# An antibody Fv against HypC, mutation by mutation

HypC is a small bacterial protein that helps assemble hydrogenases. The site considered here spans several beta strands, nearby loops and a helix, and mixes charged side chains with patches of hydrophobic surface.

Target sequence: MCLAIPARILERKDDLAIVELEGVKRECSLQLLPEACAGDWVILHAGFAIERLDEESAMETLNLLSSVFEAETSKNES

Starting Fv: VH: EVQLVQSGAEVKKPGESLKISCKGSGYPFKVARIGWVRQMPGKGLEWMGIIDVYTDDIRYSPSFQGQVTISADKSITTAYLQWSSLKASDTAMYYCARIAKKGYSLVLSLWGQGTLVTVSS VL: DIVMTQTPLSSPVTLGQPASISCRSSQSLLSSKGYDFLSWLQQRPGQPPRLLIYEASNRYSGVPDRFSGSGAGTDFTLKISRVEAEDVGVYYCMQTIQEPWTFGGGTKVEIK

In silico complex, binder last:
Amino acid sequence: MCLAIPARILERKDDLAIVELEGVKRECSLQLLPEACAGDWVILHAGFAIERLDEESAMETLNLLSSVFEAETSKNES
Amino acid sequence: EVQLVQSGAEVKKPGESLKISCKGSGYPFKVARIGWVRQMPGKGLEWMGIIDVYTDDIRYSPSFQGQVTISADKSITTAYLQWSSLKASDTAMYYCARIAKKGYSLVLSLWGQGTLVTVSS
Amino acid sequence: DIVMTQTPLSSPVTLGQPASISCRSSQSLLSSKGYDFLSWLQQRPGQPPRLLIYEASNRYSGVPDRFSGSGAGTDFTLKISRVEAEDVGVYYCMQTIQEPWTFGGGTKVEIK
Repeated sequence: MCLAIPARILERKDDLAIVELEGVKRECSLQLLPEACAGDWVILHAGFAIERLDEESAMETLNLLSSVFEAETSKNES
Repeated sequence: EVQLVQSGAEVKKPGESLKISCKGSGYPFKVARIGWVRQMPGKGLEWMGIIDVYTDDIRYSPSFQGQVTISADKSITTAYLQWSSLKASDTAMYYCARIAKKGYSLVLSLWGQGTLVTVSS
Repeated sequence: DIVMTQTPLSSPVTLGQPASISCRSSQSLLSSKGYDFLSWLQQRPGQPPRLLIYEASNRYSGVPDRFSGSGAGTDFTLKISRVEAEDVGVYYCMQTIQEPWTFGGGTKVEIK
């Protein structure tokens, strides 16, 4: 299953970017999205940004992921 | 549900202060922007200004610079619009709106229900 | 400031007939990304504004397909293919290419 976790680009140097996901910073490659810049939202796969996502789409995805995590937590509490 | 809920209607006298609120829910409040729009009775829409809740960047339309203060409190997911000294000409409906990119453009996709402010002697 | 001019000021229409609203900007709304930063808003009586169209021609989520936007640069049109009773209200164009963001003066659509 491919993880479609939206992340926000905080800064970019050449083909490398620092992105943030829920307060956690990580590095990714922008080789597949050379036009991406700070402030953009991107989908990460295998350490690469593979797709740009607009802010509304990113917010919808984050809400969906939050709902899935809450549902899994509820299942684990019997 | 995704929504913006504004504080209730206000009846004030000239010279009084006022702070109205806009509370966001159902979306990541801190990753979006909140703008304020004035609609005078029977008139169109006027852009007042915007706060980027993530960066605390605040920008005003020149017509409203120095006339109002825009702020936000991320801990309670609320944006504010305030006057230090109201005038009768401030009588209007005030809307807040969430501003975010859809495609490449900034859009006002989510609106509060409005706060009617009446300023009369 | 970019001036947004809407015509007509009022558009009485018969139910089921089309309506067409024009918006002209004093400057191009075309962004460096090749999209016009022009939105259309609907304000029904007693309600807040609602986003209908963004980037001149894209319908926002949940907006019926009888609403369509067209145009580019400085000239834009909103069309309602068959006006329904729920379409009564005031329609505004709005630009977000340059601050301060500005609205057209509004076009009232009403049933005659």

Every structure and every effect on binding described here is computed, not measured. Antibody residues are marked HC or LC for the heavy or light chain, and numbering is sequential along each chain. Each design is compared with its parent, the best design up to that point.

At the start, CDR-H1 lies against HypC Trp41, Glu55, Met59 and Asn63, while CDR-H2 meets the strand residues Arg8 and Glu20. CDR-H3 follows the target from Arg52 into the helix, where CDR-L2 also reaches Glu56.

## CDR-H3 and the start of the helix

The first design combines HC Arg98 to Gly with HC Gly103 to Leu, both in CDR-H3, and is predicted to bind far more weakly. In the parent, HC Arg98 forms a salt bridge with HypC Glu56 and rests against Met59, while the HC Gly103 backbone hydrogen-bonds to HypC Arg52 and Asp54. The variant cannot be placed reliably. Losing the charge could be responsible, as could crowding the loop with leucine, and neither mutation is kept.

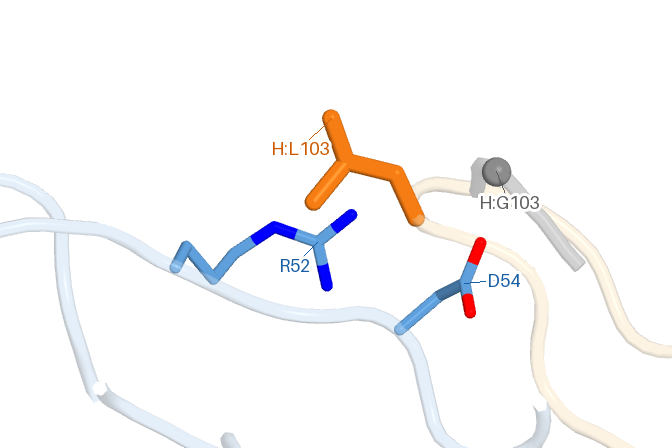
HC Gly103 to Leu, overlaid on the parent's pose, with the old side chain gray, the new one orange, and HypC Arg52 and Asp54 blue. In every panel, a dashed line is a polar contact in that particular model; some don't hold up in repeat predictions, and the text doesn't count them.

HC Ser109 to Asn, at the other end of CDR-H3, is strongly disfavored by the calculation. The serine hydrogen-bonds to HypC Glu56, and with asparagine no convincing complex emerges. Asparagine can also donate a hydrogen bond, so the contacts leave the size of this loss unexplained. The parent is unchanged.

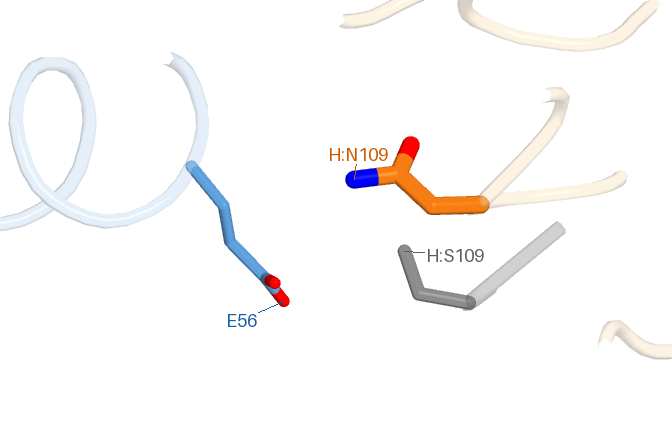
HC Ser109 to Asn beside HypC Glu56.

## CDR-H1 and CDR-H2 against the strands

With HC Tyr54 to Leu in CDR-H2, the Fv is predicted to bind far more tightly. Tyrosine lies against HypC Arg8 and hydrogen-bonds to Glu20; leucine gives up that bond and nestles against Arg8, Leu10 and Glu20. HypC Arg8 also gains a salt bridge with HC Asp52 and a hydrogen bond to the HC Val31 backbone. HC Ala100 replaces HC Lys101 in packing against HypC Glu55, and HC Val31 and Ala32 ease away from HypC Met59. The smaller side chain probably lets the loops settle better around the target's arginine. This design becomes the parent.

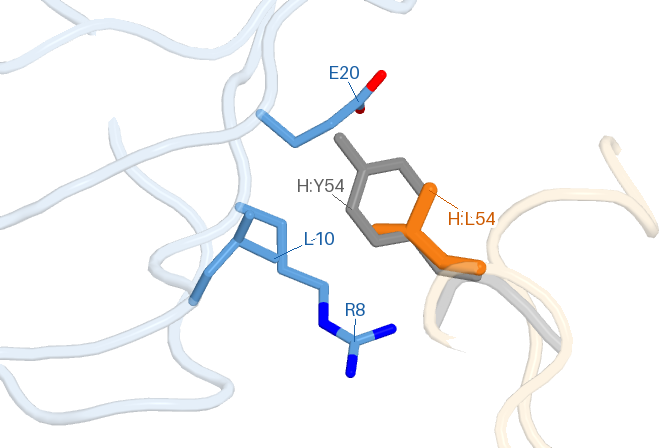
HC Tyr54 to Leu with HypC Arg8, Leu10 and Glu20, the earlier binder overlaid on the new pose.

HC Arg33 to Pro, in CDR-H1, makes binding much less likely, by the model. The arginine forms a salt bridge with HypC Glu55, despite lying near the positive Arg8. Proline removes that bridge and may distort the backbone. The variant has no dependable placement and is dropped.

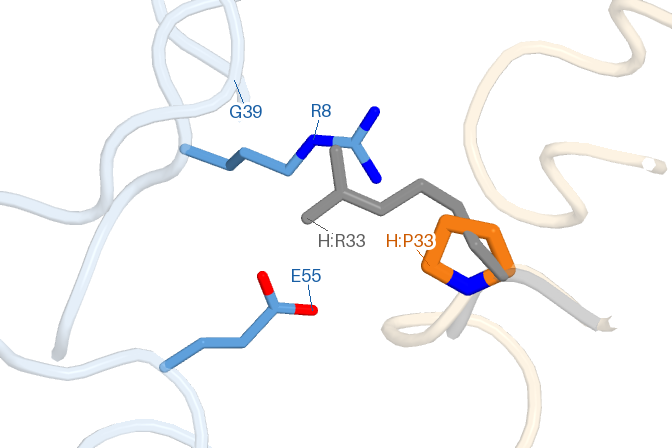
HC Arg33 to Pro on the parent's pose, with HypC Arg8, Gly39 and Glu55.

The calculation also strongly disfavors HC Arg33 to Tyr. Tyrosine supplies bulk without proline's backbone restriction, yet the complex is again poorly defined. That points to the lost charge pair with HypC Glu55 as the shared problem, and arginine stays.

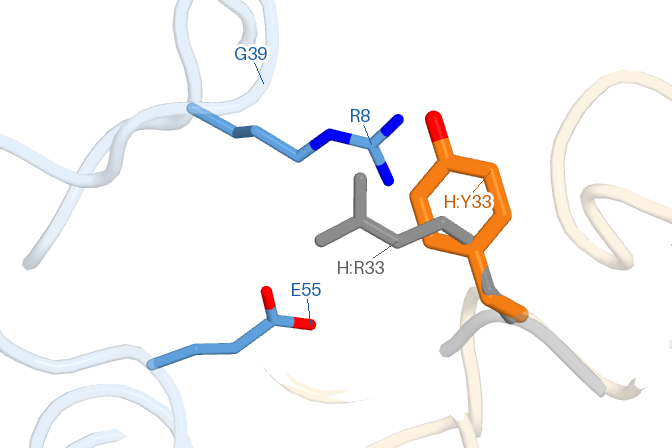
HC Arg33 to Tyr on the parent's pose, near HypC Arg8, Gly39 and Glu55.

HC Val31 to Tyr, in the same loop, leaves predicted affinity about the same. Like valine, tyrosine contacts HypC Trp41 and keeps the backbone bond to Arg8. It also hydrogen-bonds to HypC Glu20 and spreads over Glu20, Met59 and Leu62. Elsewhere, HC Arg33 gains a bond to the HypC Gly39 backbone, while HC Arg98 loses its packing with HypC Met59. Gains and losses may cancel, and the parent keeps valine.

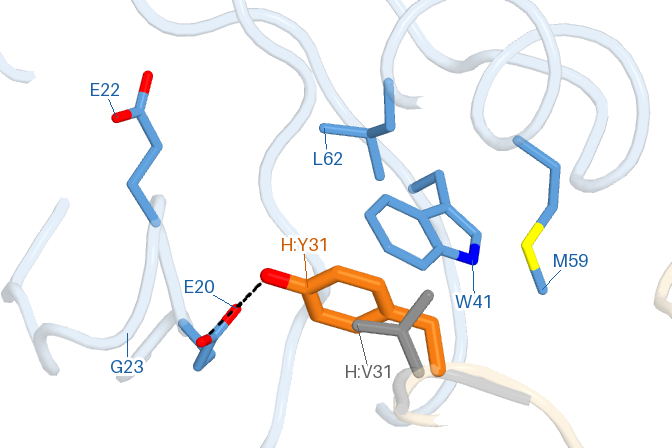
HC Val31 to Tyr among HypC Glu20, Trp41, Met59 and Leu62.

HC Arg33 to Asp is expected to reduce affinity sharply. The model finds no reliable arrangement, and the mutation is discarded. Aspartate might have suited HypC Arg8, but it would also set a negative charge near Glu55. All three replacements suggest that reaching this glutamate matters more than relieving repulsion between the arginines.

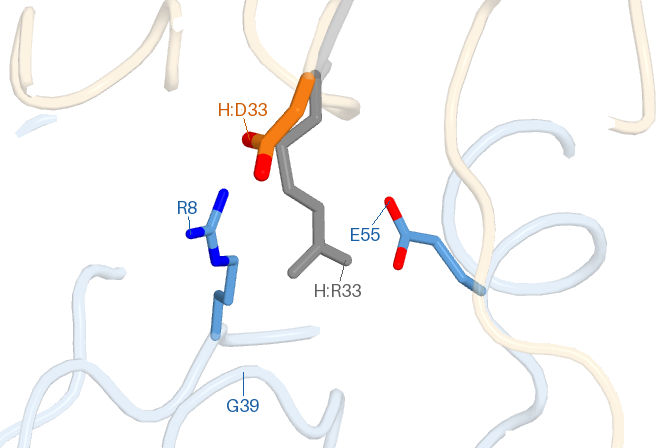
HC Arg33 to Asp on the parent's pose, alongside HypC Arg8, Gly39 and Glu55.

## The light-chain edge

Changing LC Lys33 to Asn in CDR-L1 makes no appreciable difference to predicted binding. Lysine hydrogen-bonds to the backbone of HypC Glu35, which the shorter asparagine only grazes. Such a peripheral bond probably contributes little because water can replace it. The parent is retained.

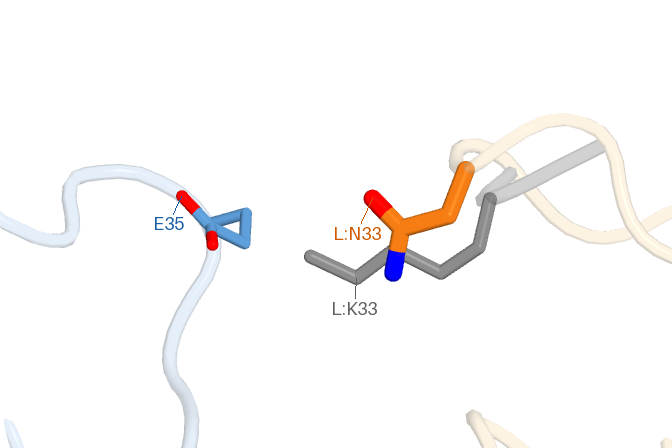
LC Lys33 to Asn beside HypC Glu35.

## Across the heavy-chain loops

Together, HC Ala100 to His and HC Gly103 to Asp in CDR-H3 give a design predicted to bind more weakly. Histidine extends alanine's contact with HypC Glu55 to Glu56, and aspartate preserves the backbone bond to HypC Arg52. However, HC Arg98 loses its hold on HypC Glu56 and Met59, and HC Lys102 loses a salt bridge with HypC Asp54. Either added bulk or a negative charge beside this acidic stretch could disturb those neighbors. Neither mutation is carried forward.

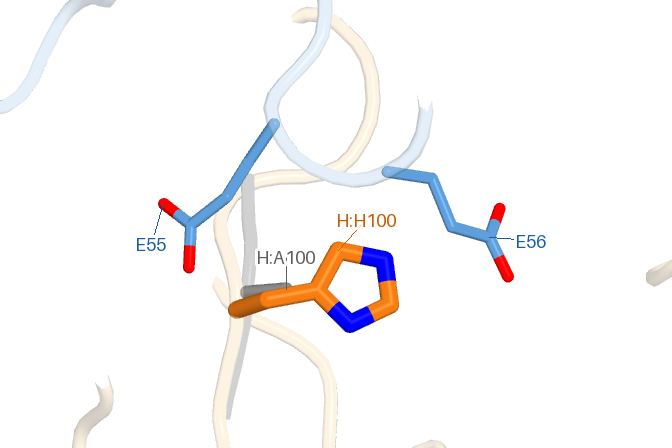
HC Ala100 to His with HypC Glu55 and Glu56.

HC Ala32 to Met, in CDR-H1, is disfavored by the calculation. Both side chains merely brush HypC Met59. Although HC Val31 regains contact with that methionine, HC Arg98 loses it, HC Pro28 leaves HypC Leu62, and HC Gly26 loses its backbone bond to HypC Asn63. The larger residue seems to shift the loop against the helix, so alanine remains.

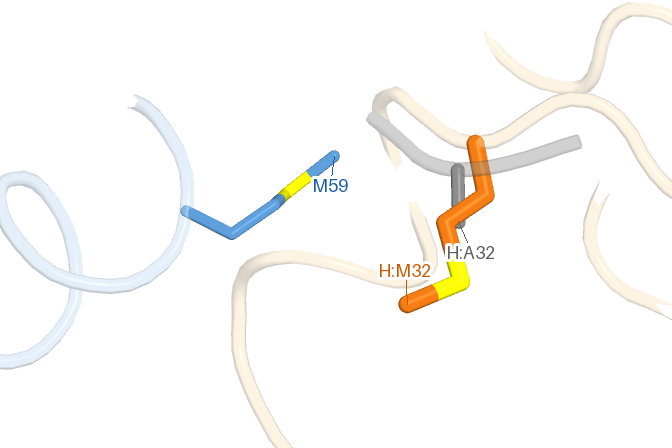
HC Ala32 to Met near HypC Met59.

With HC Val31 to Glu, the Fv is far less likely to bind, by the model. Valine rests on HypC Trp41 and bonds through its backbone to Arg8, whereas the variant yields no trustworthy complex and is set aside. Since tyrosine fits here, size is an unlikely cause. More plausibly, a carboxylate is unwelcome beside the target's hydrophobic patch and Glu20.

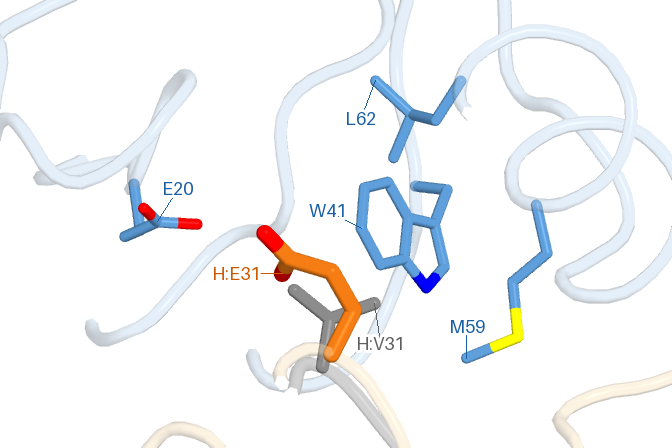
HC Val31 to Glu with HypC Glu20, Trp41, Met59 and Leu62.

HC Asp52 to Gln, in CDR-H2, is expected to reduce affinity greatly. The aspartate forms a salt bridge with HypC Arg8, which a longer, neutral amide cannot reproduce. That loss may explain why the model cannot settle on a placement. The parent keeps aspartate.

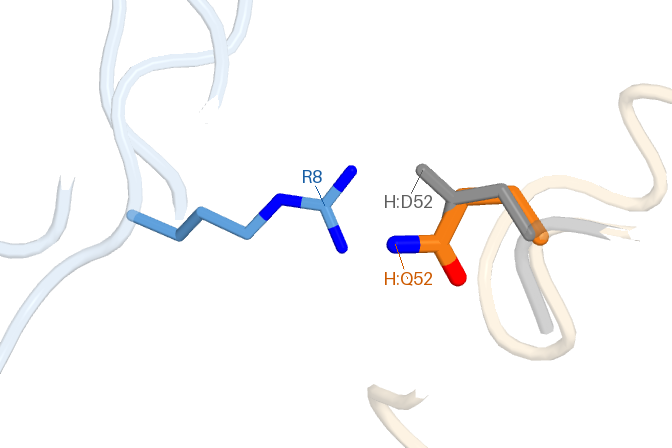
HC Asp52 to Gln on the parent's pose, beside HypC Arg8.

Weaker binding is predicted for HC Tyr104 to Ile in CDR-H3. Tyrosine lies against HypC Arg52, but isoleucine scarcely reaches it, and the HC Gly103 backbone bond to that arginine disappears too. A flat ring probably supports the arginine better than a short, branched side chain does. Tyrosine stays.

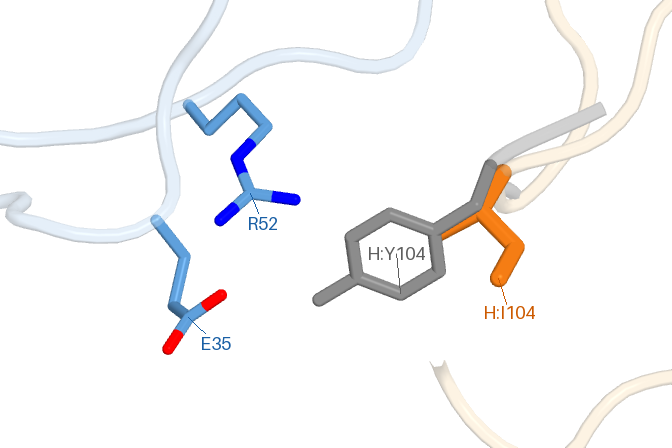
HC Tyr104 to Ile with HypC Glu35 and Arg52.

The calculation heavily disfavors HC Arg98 to Asn, at the base of CDR-H3. Asparagine lacks the charge to pair with HypC Glu56 and probably the reach to cover Met59, and no well-defined complex results. The mutation is dropped, but it shows that replacing this arginine is costly in the model even with HC Gly103 intact.

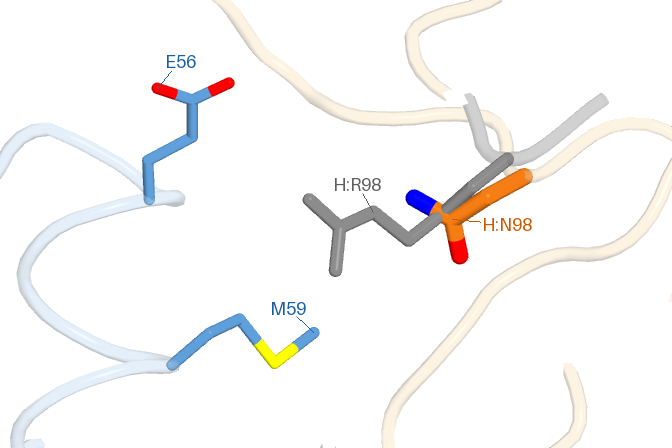
HC Arg98 to Asn near HypC Glu56 and Met59.

The design combining HC Thr55 to Ile in CDR-H2 with HC Ser109 to Asn in CDR-H3 is predicted to bind more tightly. Isoleucine, like threonine, only skims HypC Arg8 and Leu10, and asparagine keeps serine's hydrogen bond to HypC Glu56, so the contacts offer no clear explanation. Asparagine fares badly alone in the starting Fv, but here both HC Leu54 and Ile55 accompany it, so its effect may depend on context. Neither new mutation can be credited separately, and both enter the parent.

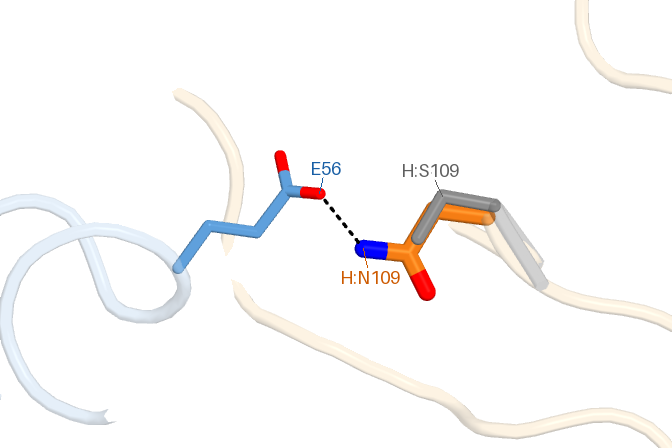
HC Ser109 to Asn in the paired design, with HypC Glu56.

HC Ala100 to Val, in CDR-H3, is expected to enhance affinity. Valine preserves the contact with HypC Glu55 and also reaches Met59, apparently filling a small hydrophobic space without displacing its neighbors. The earlier histidine may be too large or polar for this, although its companion mutation clouds the comparison. Valine is carried forward.

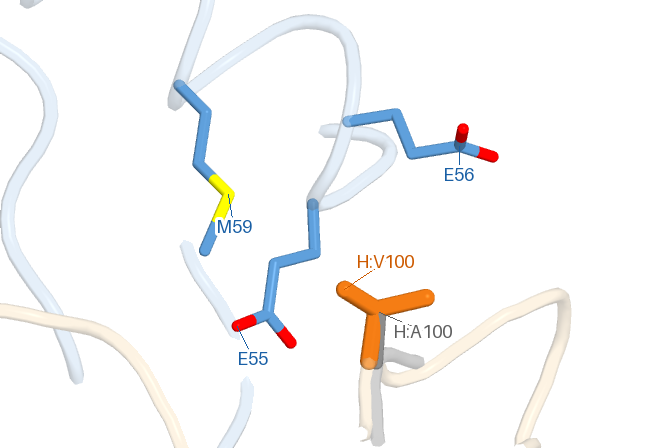
HC Ala100 to Val with HypC Glu55, Glu56 and Met59.

With HC Asp52 to Ile, the Fv is predicted to bind much more weakly. The salt bridge to HypC Arg8 is gone and the antibody adopts a different pose, leaving isoleucine in glancing contact with HypC Ile5 and Phe69. Together with the glutamine result, this suggests that the aspartate's charge helps fix the orientation. The parent stands.

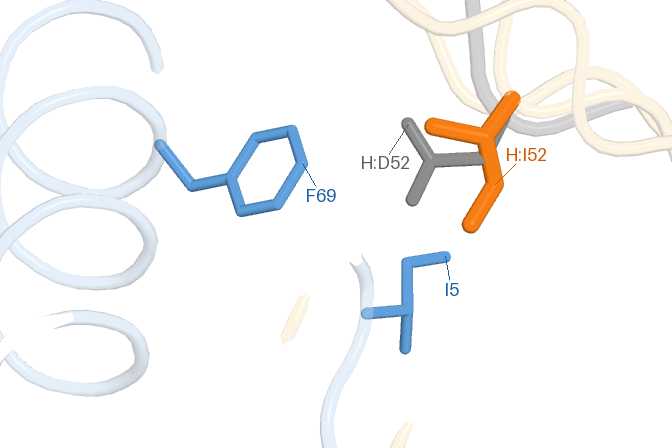
HC Asp52 to Ile near HypC Ile5 and Phe69, the earlier binder overlaid on the new pose.

## CDR-H3 and CDR-L2 at the acidic surface

Pairing HC Lys101 to Asp in CDR-H3 with LC Tyr60 to Phe in CDR-L2 makes binding far less likely, by the model. In the parent, the lysine forms a salt bridge with HypC Asp40 and bonds to the Ala38 backbone, despite nearby Arg52, while its own backbone bonds to Glu55. LC Tyr60 rests against HypC Glu56 and hydrogen-bonds to it. The variant cannot be positioned with confidence. Charge reversal, loss of the hydroxyl, or both could be responsible, and neither mutation is kept.

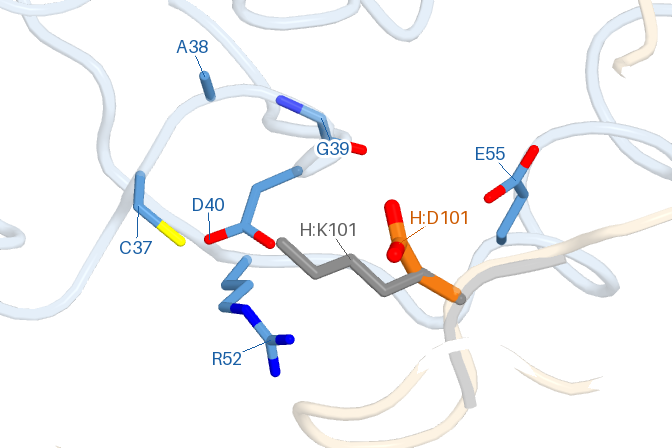
HC Lys101 to Asp on the parent's pose, with HypC Ala38, Asp40, Arg52 and Glu55.

## The whole interface

The best design of the series carries HC Tyr54 to Leu, Thr55 to Ile, Ala100 to Val and Ser109 to Asn. It is predicted to bind far more tightly than the starting Fv, and its interface is modelled with confidence.

Final Fv: VH: EVQLVQSGAEVKKPGESLKISCKGSGYPFKVARIGWVRQMPGKGLEWMGIIDVLIDDIRYSPSFQGQVTISADKSITTAYLQWSSLKASDTAMYYCARIVKKGYSLVLNLWGQGTLVTVSS VL: DIVMTQTPLSSPVTLGQPASISCRSSQSLLSSKGYDFLSWLQQRPGQPPRLLIYEASNRYSGVPDRFSGSGAGTDFTLKISRVEAEDVGVYYCMQTIQEPWTFGGGTKVEIK

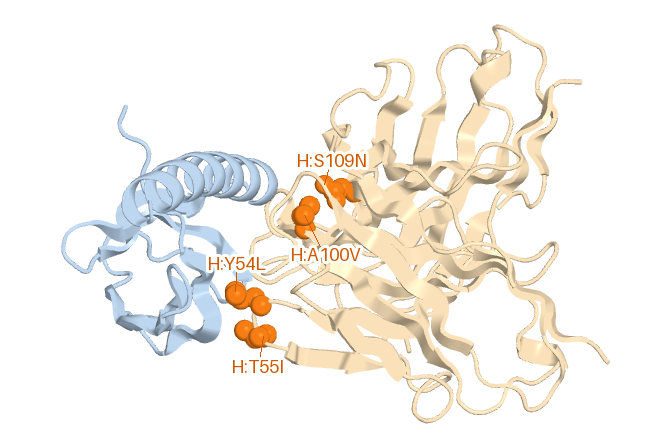
The final complex, with HypC pale blue, the Fv pale orange, and side chains that differ from the start as orange spheres.

Against HypC, the predictions favor well-placed complementary charges: HC Arg33 opposite the target's Glu55, HC Arg98 opposite its Glu56, and HC Asp52 opposite its Arg8. HC Lys101 and Lys102 add salt bridges to the acidic surface, and HC Asn109 and LC Tyr60 hydrogen-bond to HypC Glu56, though their individual contributions are less certain.

Around these charges, the model prefers leucine to tyrosine at HC 54, a compact hydrophobic residue such as valine at HC 100, and an aromatic ring at HC 104. HC 31 accepts valine or tyrosine against HypC Trp41, while HC 32 does better small. Glycine is the cautious choice at HC 103, where replacements appear only in disfavored pairs. The predictions argue against removing or reversing the central charges, placing an acid at HC 31, and adding bulk that costs neighboring residues their contacts.